# Side-chain swaps in a minibinder against an actinomycete acetyltransferase

The starting design is a helical, 85-residue minibinder that rests mainly its second and third helices against an acetyltransferase from Actinomycetes.

Target sequence: MAGATPVNTEPAKADPEDVARKVAAAPGLKLPPPPSYDLQPDGRVANYRMQDMGLQRKLRNRIGQVLYNLIVTHIPFHFIRQGFLRLFGATIGGNSCIMLGTTILDIEFLTVGDNTSIGSRCLLDARAGLYIGNDVTIASDVQIIGGGHDVNHPDFLPVPIPTVVSDYAWIASRAMVLPSLIGRGGVVAAQAVVTKDIGTCEIVGGVPAKVIGKRDPEALKYTGGYRPLFC

Starting binder: MERIKEVLNRLTPEERRQALQIILYFIHFFKINPSEFGGDPEELKERIREAFIKYGMGGDLLTLLDLVMEEFDNQEVFDELYKYL

Modelled complex:
Amino acid sequence: MAGATPVNTEPAKADPEDVARKVAAAPGLKLPPPPSYDLQPDGRVANYRMQDMGLQRKLRNRIGQVLYNLIVTHIPFHFIRQGFLRLFGATIGGNSCIMLGTTILDIEFLTVGDNTSIGSRCLLDARAGLYIGNDVTIASDVQIIGGGHDVNHPDFLPVPIPTVVSDYAWIASRAMVLPSLIGRGGVVAAQAVVTKDIGTCEIVGGVPAKVIGKRDPEALKYTGGYRPLFC
Amino acid sequence: MERIKEVLNRLTPEERRQALQIILYFIHFFKINPSEFGGDPEELKERIREAFIKYGMGGDLLTLLDLVMEEFDNQEVFDELYKYL
Repeated sequence: MAGATPVNTEPAKADPEDVARKVAAAPGLKLPPPPSYDLQPDGRVANYRMQDMGLQRKLRNRIGQVLYNLIVTHIPFHFIRQGFLRLFGATIGGNSCIMLGTTILDIEFLTVGDNTSIGSRCLLDARAGLYIGNDVTIASDVQIIGGGHDVNHPDFLPVPIPTVVSDYAWIASRAMVLPSLIGRGGVVAAQAVVTKDIGTCEIVGGVPAKVIGKRDPEALKYTGGYRPLFC
Repeated sequence: MERIKEVLNRLTPEERRQALQIILYFIHFFKINPSEFGGDPEELKERIREAFIKYGMGGDLLTLLDLVMEEFDNQEVFDELYKYL
């Protein structure tokens, strides 16, 4: 039977279990303030504000993001790039590197653990909260996309759903990661599109990504980290 | 609000932030998508309760959930709670 389990085309939806699971798995995950809105008499949304925070904080966050993505990300010294990110609210652990040309959406809500390498020209979208753990390796040209929209809602409302990349994960070149929990030691093959959570030590590939193998959990004993100068 | 503050004072700052982030987010999500959770704030509360229990967020965090959900329609309470985030 060509039966087909259909490709998951369901829009991203908020789920208390999903968020609690991610918060429990990643205590350093920072969720943005929830949106605020007014309701019209017919129940439609008006005056939607994506993050309910003061104007000074919004301006600082936007200015920092623009300066990082246009200028600072191209400075070839990781301690300058990461110092800037920390100044604008990111949490970045020791012996970690975010390489040249990687851009970040919403710096304040980015957390990166210890001994983690993030390659060049990635997109790290923390607008719904992004936690990247310890000893994680993210190759070049990876896109980690935050949140989504309820495509069936008459106001096309955003649904900010956080992403967690747990310790020892490896995300290979040109992968795209939609909001999900990548379990400890999870591996995402090159050019895969992750649409669902990945279990501990699972290896996934393809579009949409499916489990194609399993990693030996006893291999998760190394110390990551790669901090080249001039990259 | 007094009872909510008493519970918050028994929690660590990390516990406050974790629980309030989830509770406040889903209250707002439900208000803008009222057909979710069967259109019933009690169903929302029970879904959050089940999630908290499953992932070790018990005790005073469950009490906090109950007290904040009693204030479901009270925006002044939510404005005050955002100061803890």

On binder helix 2, Gln18, Ile22 and Phe26 cover the target stretch from Ala14 to Val23, while Gln21, Tyr25, His28 and Ile32 reach the target's proline-rich loops and its Tyr37. Binder helix 3 lies against the target helix that begins at Pro16, with binder Arg47 and Lys54 forming salt bridges to target Asp15 and Glu17, respectively.

All structures and outcomes here are computed, with no binding measurements behind them. Each trial alters the parent, the best design so far, and every swap is in the binder.

## Trial 1

What does p.Phe26Val do to predicted binding?

Prediction: The swap is disfavored by the calculation. Binder Phe26 spreads across target Ala14, Asp15, Pro16 and Val19, whereas valine reaches only Pro16. Reduced coverage and valine's weaker preference for helices may both contribute.

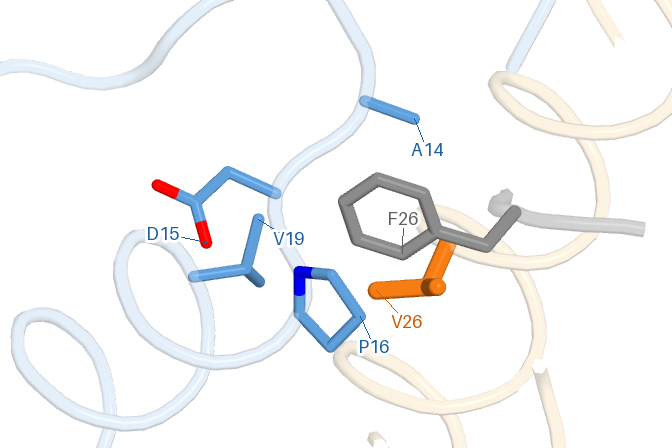
The p.Phe26Val site, with the old side chain gray, the new one orange, and target Ala14, Asp15, Pro16 and Val19 blue. These views use one predicted model apiece and draw its polar contacts as dashes; only those that persist from model to model count as bonds in the text.

## Trial 2

How does p.Phe26Lys/p.Tyr55Phe fare?

Prediction: It is a large predicted loss, and the binder cannot be placed reliably. Lysine brings charge to a largely nonpolar contact, while binder position 55, which lay against target Glu17, Ala20, Arg21 and Ala24, loses its hydroxyl. Either swap could be responsible.

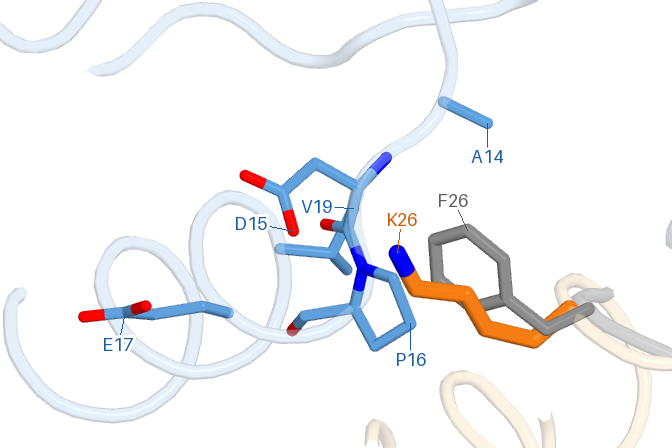
The p.Phe26Lys variant laid onto the parent's pose, near target Ala14 to Glu17 and Val19.

## Trial 3

Does p.Phe29Ile make a difference?

Prediction: The result is about level, so the parent stays. Binder Phe29 rests on target Ala14, while isoleucine only grazes Ala14 and Pro160. The ring may add little, or a new hydrogen bond from binder Asn33 to target Asp150 may compensate.

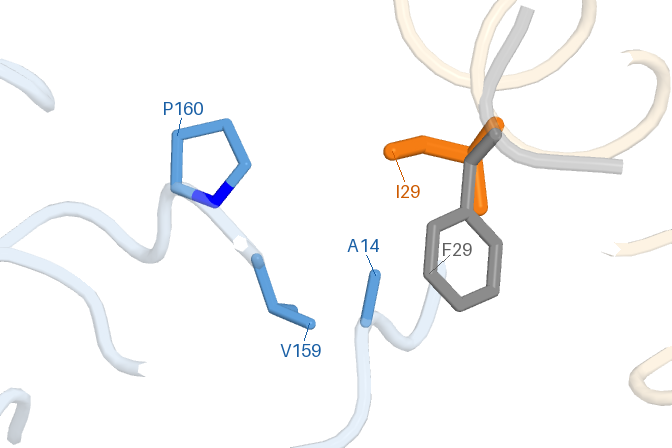
The p.Phe29Ile site with target Ala14, Val159 and Pro160.

## Trial 4

What follows from p.Phe29Lys/p.Ile32Phe?

Prediction: This is a poorer predicted binder. Lysine hardly reaches target Ala14, and phenylalanine keeps target Tyr37 but trades the nonpolar Val45 and Leu157 for Ser36. Binder Glu36 also loses its salt bridge to target Lys13. Looser hydrophobic packing is a plausible cause, though the swaps' effects cannot be separated.

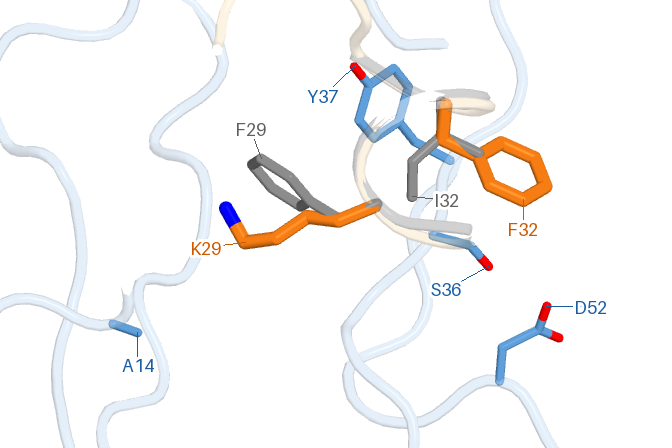
The p.Phe29Lys/p.Ile32Phe sites with target Ala14, Ser36, Tyr37 and Asp52, the parent laid onto the new pose.

## Trial 5

How does the calculation treat p.Ile48Trp, in helix 3?

Prediction: It is strongly disfavored. Binder Ile48 sits against target Pro16, and with tryptophan no dependable arrangement of the complex emerges. The bulky indole probably cannot fit where binder Phe26, Phe37 and Arg47 already surround that proline.

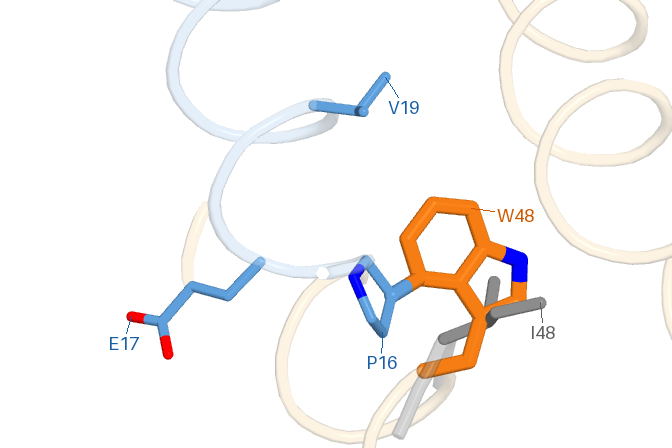
The p.Ile48Trp site with target Pro16, Glu17 and Val19.

## Trial 6

What is expected of p.Gln21Asn?

Prediction: It is a large predicted gain, and this design becomes the parent. Binder Gln21 touched target Leu31 and hydrogen-bonded to its backbone. Asparagine, one methylene shorter, still touches Leu31, but bonds to the backbone of target Pro32 and also meets Pro34.

Binder Tyr82 gains a hydrogen bond to the backbone of target Pro34, and binder Leu85 settles against target Pro33. Proline has no backbone NH but does offer a carbonyl, so a short amide donor may let this loop nestle closer.

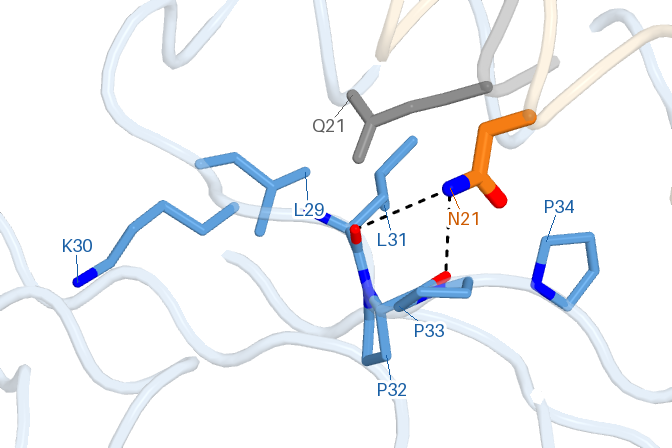
The p.Gln21Asn site beside the target loop from Leu29 to Pro34.

## Trial 7

Where does p.Lys54His/p.Met57Leu stand against the parent?

Prediction: It comes out far behind in the calculation. Histidine, usually uncharged, replaces the salt bridge to target Glu17 with a hydrogen bond, and leucine loses methionine's faint contact with target Ala20. Binder Asn21 also releases target Pro32 and Pro34. The missing charge is a reasonable suspect, but the pair does not isolate it.

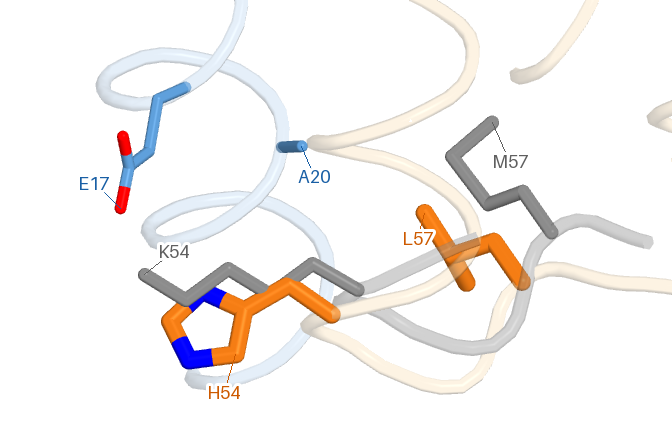
The p.Lys54His/p.Met57Leu sites with target Glu17 and Ala20.

## Trial 8

What happens with p.Phe26Tyr/p.Phe78Ile?

Prediction: Modelled binding is about unchanged, and the parent is kept. Tyrosine retains only target Pro16, and binder position 78 has no lasting target contact in either form. The binder shifts, so its Asn21 leaves target Pro32 and Pro34 for Val23, while its Glu14 and Gln18 reach target Pro27. These gains may offset the losses.

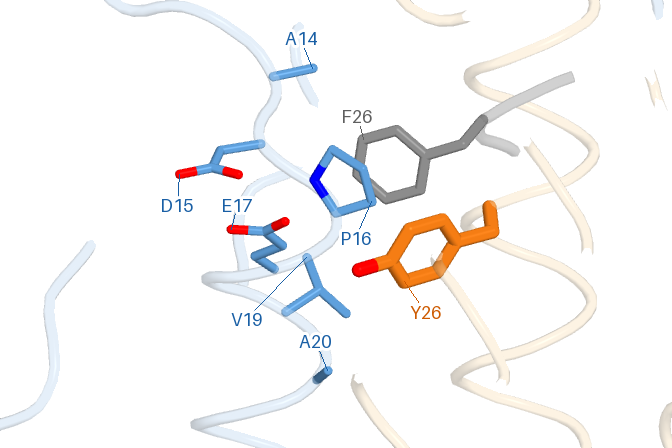
The p.Phe26Tyr site with target Ala14 to Glu17, Val19 and Ala20.

## Trial 9

How does p.Lys54Tyr compare?

Prediction: The swap is expected to hurt badly. Binder Lys54 paired with target Glu17, which neutral tyrosine cannot do through charge, and the variant has no trustworthy placement. Together with trial 7, this suggests that a positive side chain here helps seat this parent.

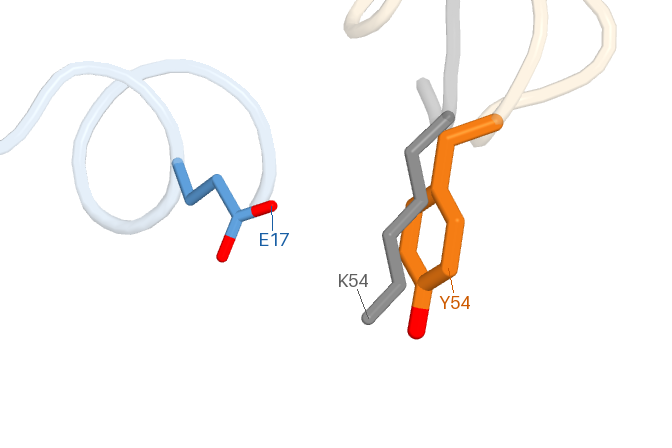
The p.Lys54Tyr site with target Glu17.

## Trial 10

What is the effect of p.Phe30Tyr?

Prediction: The calculation has no real preference, so the swap is not carried forward. Although binder position 30 lies on helix 2, neither ring stays in touch with the target, which probably leaves the added hydroxyl little to affect.

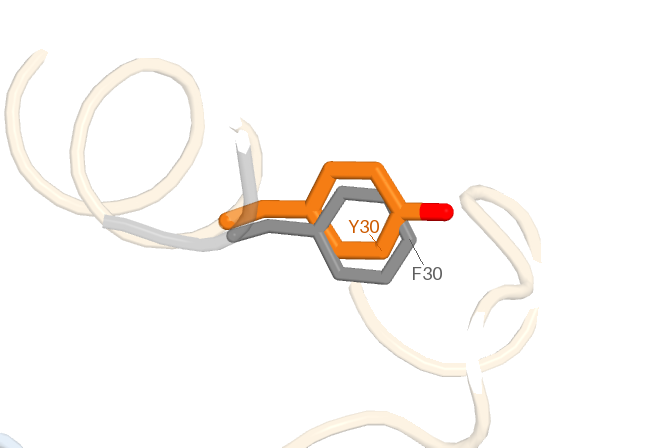
The p.Phe30Tyr site, with no target residue near enough to draw.

## Trial 11

Does p.Phe29Val alter the outlook?

Prediction: It roughly ties with the parent, which stays. Valine gives up the contact with target Ala14. Elsewhere, binder Tyr55 gains a hydrogen bond to target Glu17 as binder Tyr82 loses one to target Pro34. As with isoleucine, the ring at binder position 29 appears dispensable.

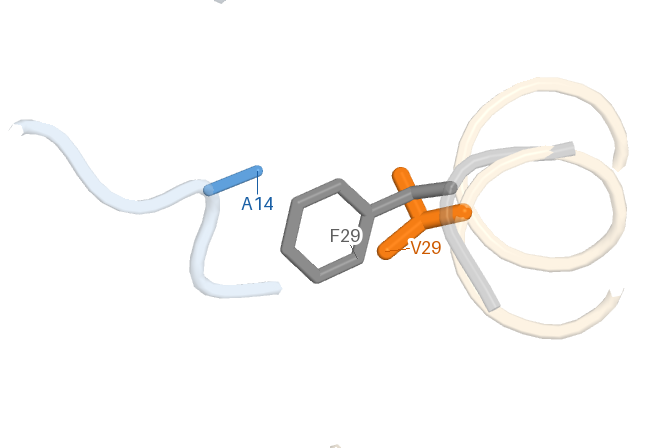
The p.Phe29Val site with target Ala14.

## Trial 12

What does p.Asn21Met bring?

Prediction: A large predicted loss follows. Methionine still leans on target Leu31, but its side chain cannot donate the hydrogen bond to Pro32, and it misses Pro34. Binder Tyr82 also loses its bonds to the backbone of target Pro34 and Pro35. Glutamine and methionine both trail asparagine, suggesting that this loop suits a short polar group.

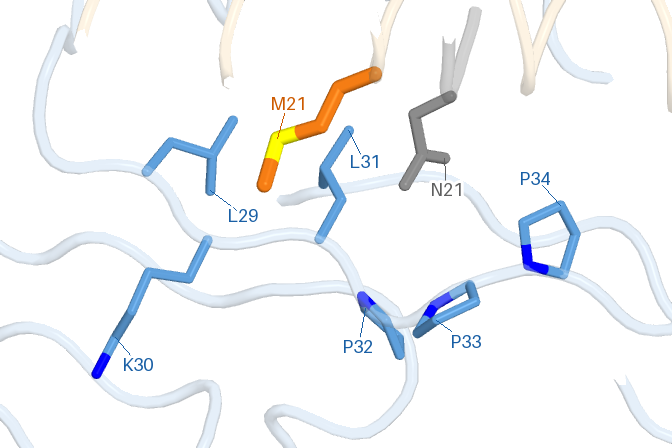
The p.Asn21Met site beside target Leu29 to Pro34.

## Trial 13

How does the design respond to p.Gln18Gly?

Prediction: Expected binding holds about steady, and the parent remains. Binder Gln18 lay against target Val23, which glycine only brushes. That contact may be minor, or new packing of binder Ile22 on target Ala20 and binder Tyr82 on target Pro33 may make up for it.

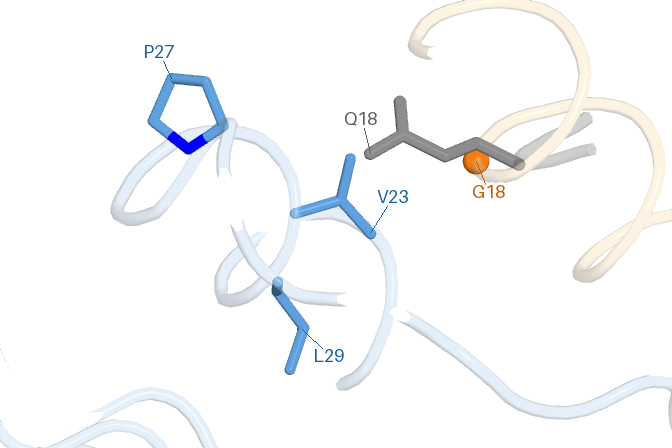
The p.Gln18Gly site with target Val23, Pro27 and Leu29.

## Trial 14

What comes of p.Gln18Glu/p.Ile32Arg?

Prediction: The pair makes a far poorer predicted binder. Glutamate keeps target Val23 and adds Pro27. Arginine abandons isoleucine's contacts with target Tyr37, Leu157 and His153, forming a salt bridge to target Asp52 close to the like-charged Arg49. The binder shifts, and its Asn21 loses target Pro32 and Pro34. The new ion pair seems unable to repay the lost packing, though neither swap is tested alone.

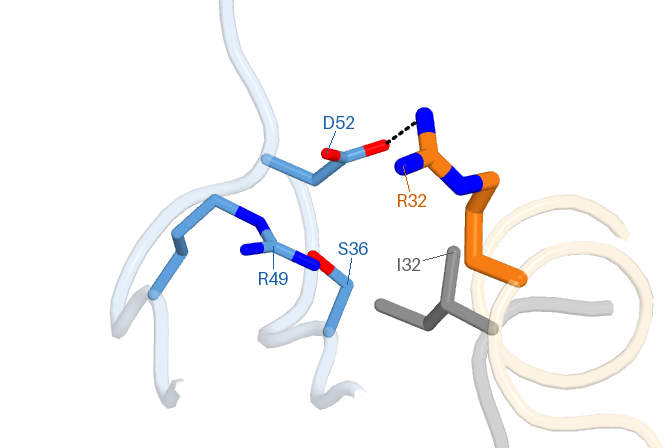
The p.Ile32Arg site with target Ser36, Arg49 and Asp52, the parent laid onto the new pose.

## Trial 15

Where does p.Phe26Leu land?

Prediction: It falls far behind in the prediction. Leucine is hydrophobic and suits helices, yet it holds only target Pro16, and binder Asn21 again slips from target Pro32 and Pro34. The tyrosine variant of trial 8 loses these same contacts without penalty, so they are not the whole explanation. A flat ring of about phenylalanine's size may matter.

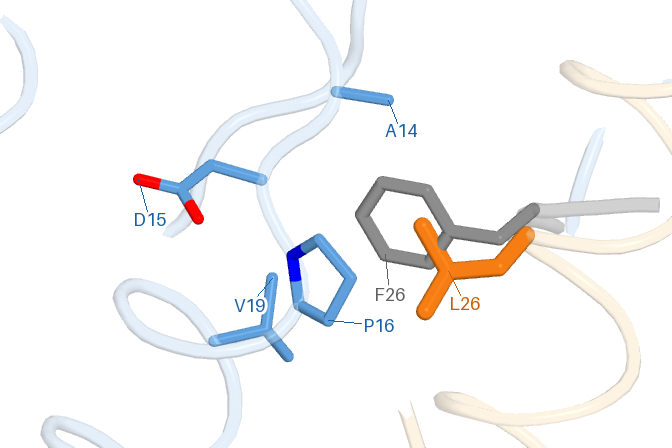
The p.Phe26Leu site with target Ala14, Asp15, Pro16 and Val19.

## Trial 16

What does the calculation make of p.Tyr25Ile/p.Phe26Asn?

Prediction: The combination is expected to hurt. Binder position 25 keeps target Pro34 and Pro160 but loses Ala14 and Pro35, while the new asparagine meets only target Pro16. Binder Asn21's bond to target Pro32 also goes. Aromatic faces stack well on prolines, so removing both rings plausibly costs packing, in unknown shares.

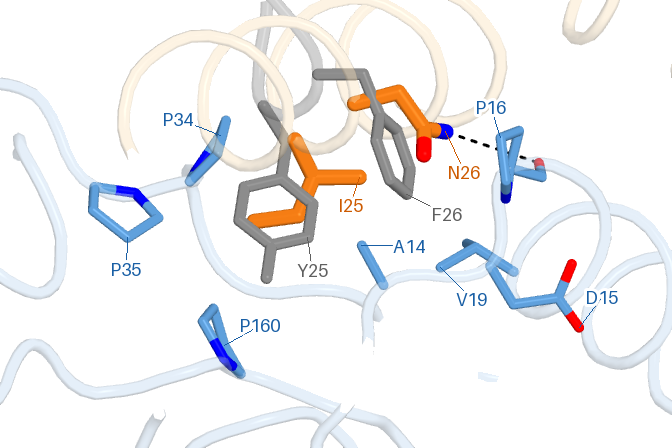
The p.Tyr25Ile/p.Phe26Asn sites with target Ala14, Pro16, Pro34, Pro35 and Pro160.

## Trial 17

How does p.Phe26Trp/p.Ile32Thr turn out?

Prediction: The calculation heavily disfavors it. Tryptophan keeps target Ala14, Asp15 and Pro16 but loses Val19, and threonine preserves isoleucine's contacts. Binder Arg47 loses its salt bridge to target Asp15. These modest changes do not readily explain so large a drop; tryptophan's bulk or threonine's polarity could contribute.

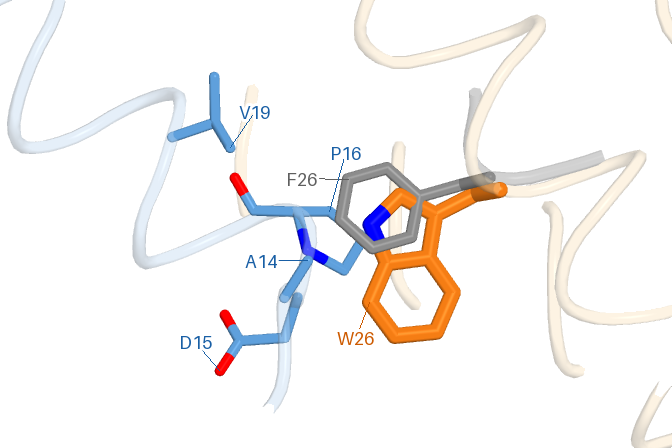
The p.Phe26Trp site with target Ala14, Asp15, Pro16 and Val19.

## Trial 18

What results from p.His28Trp/p.Met57Phe?

Prediction: The pair is favored by the calculation and is carried forward. Binder His28 touched target Ser36 and Tyr37, whereas tryptophan spans target Ala14, Pro34, Pro35, Tyr37 and Pro160. In a binder loop, Phe57 rests on target Ala24, where methionine only skimmed Ala20.

The binder shifts, gaining contacts with target Pro27 and Lys30 while its Asn21 lets go of target Pro32 and Pro34. Broader nonpolar packing probably outweighs those losses, but neither swap can be credited alone.

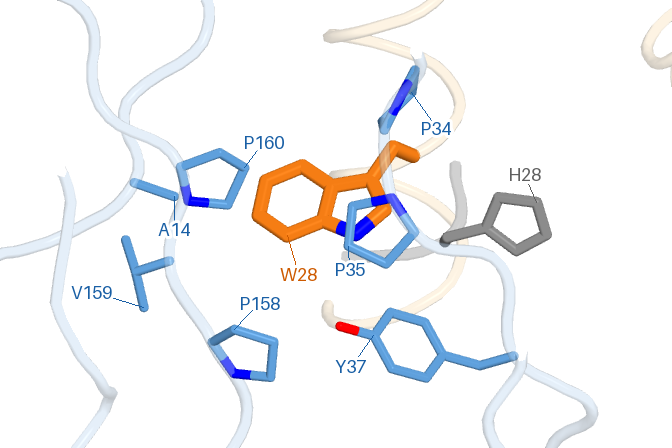
The p.His28Trp site with target Ala14, Pro34, Pro35, Tyr37 and Pro160.

## What this target wants from a binder

The best design carries p.Gln21Asn/p.His28Trp/p.Met57Phe. It is a far better predicted binder than the start, with a confidently modelled interface.

Final binder: MERIKEVLNRLTPEERRQALNIILYFIWFFKINPSEFGGDPEELKERIREAFIKYGFGGDLLTLLDLVMEEFDNQEVFDELYKYL

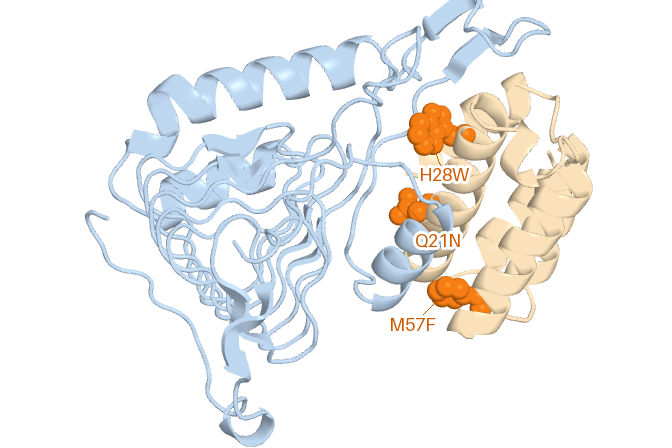
The whole final complex, with the target pale blue, the binder pale orange and the side chains that differ from the start as orange spheres.

The predictions favor a binder whose helix 2 lays aromatic and aliphatic side chains across the target's prolines and small nonpolar residues. In the final binder, Ile22, Tyr25, Phe26, Trp28 and Ile32 do this, while Tyr55 and Phe57 cover the target helix near Ala24. Binder Trp28 and Phe57 are supported only as a pair.

The clearest single predicted gain comes from the short amide of binder Asn21, although its hydrogen bond to target Pro32 is absent from the final model. The calculations also favor keeping phenylalanine at binder position 26, with tyrosine tolerated in one pairing, and isoleucine over tryptophan at 48. Lysine is preferred at binder position 54 where tested, though binder Arg47 takes over the pairing with target Glu17 in the final pose.

Binder positions 18, 29 and 30 accept some single swaps with little predicted change. The predictions argue against small aliphatic residues at 26, longer side chains at 21, extra bulk at 48 and loss of the positive charge at 54. More tentatively, since the evidence comes from paired swaps, they also argue against replacing binder Tyr25 or Ile32.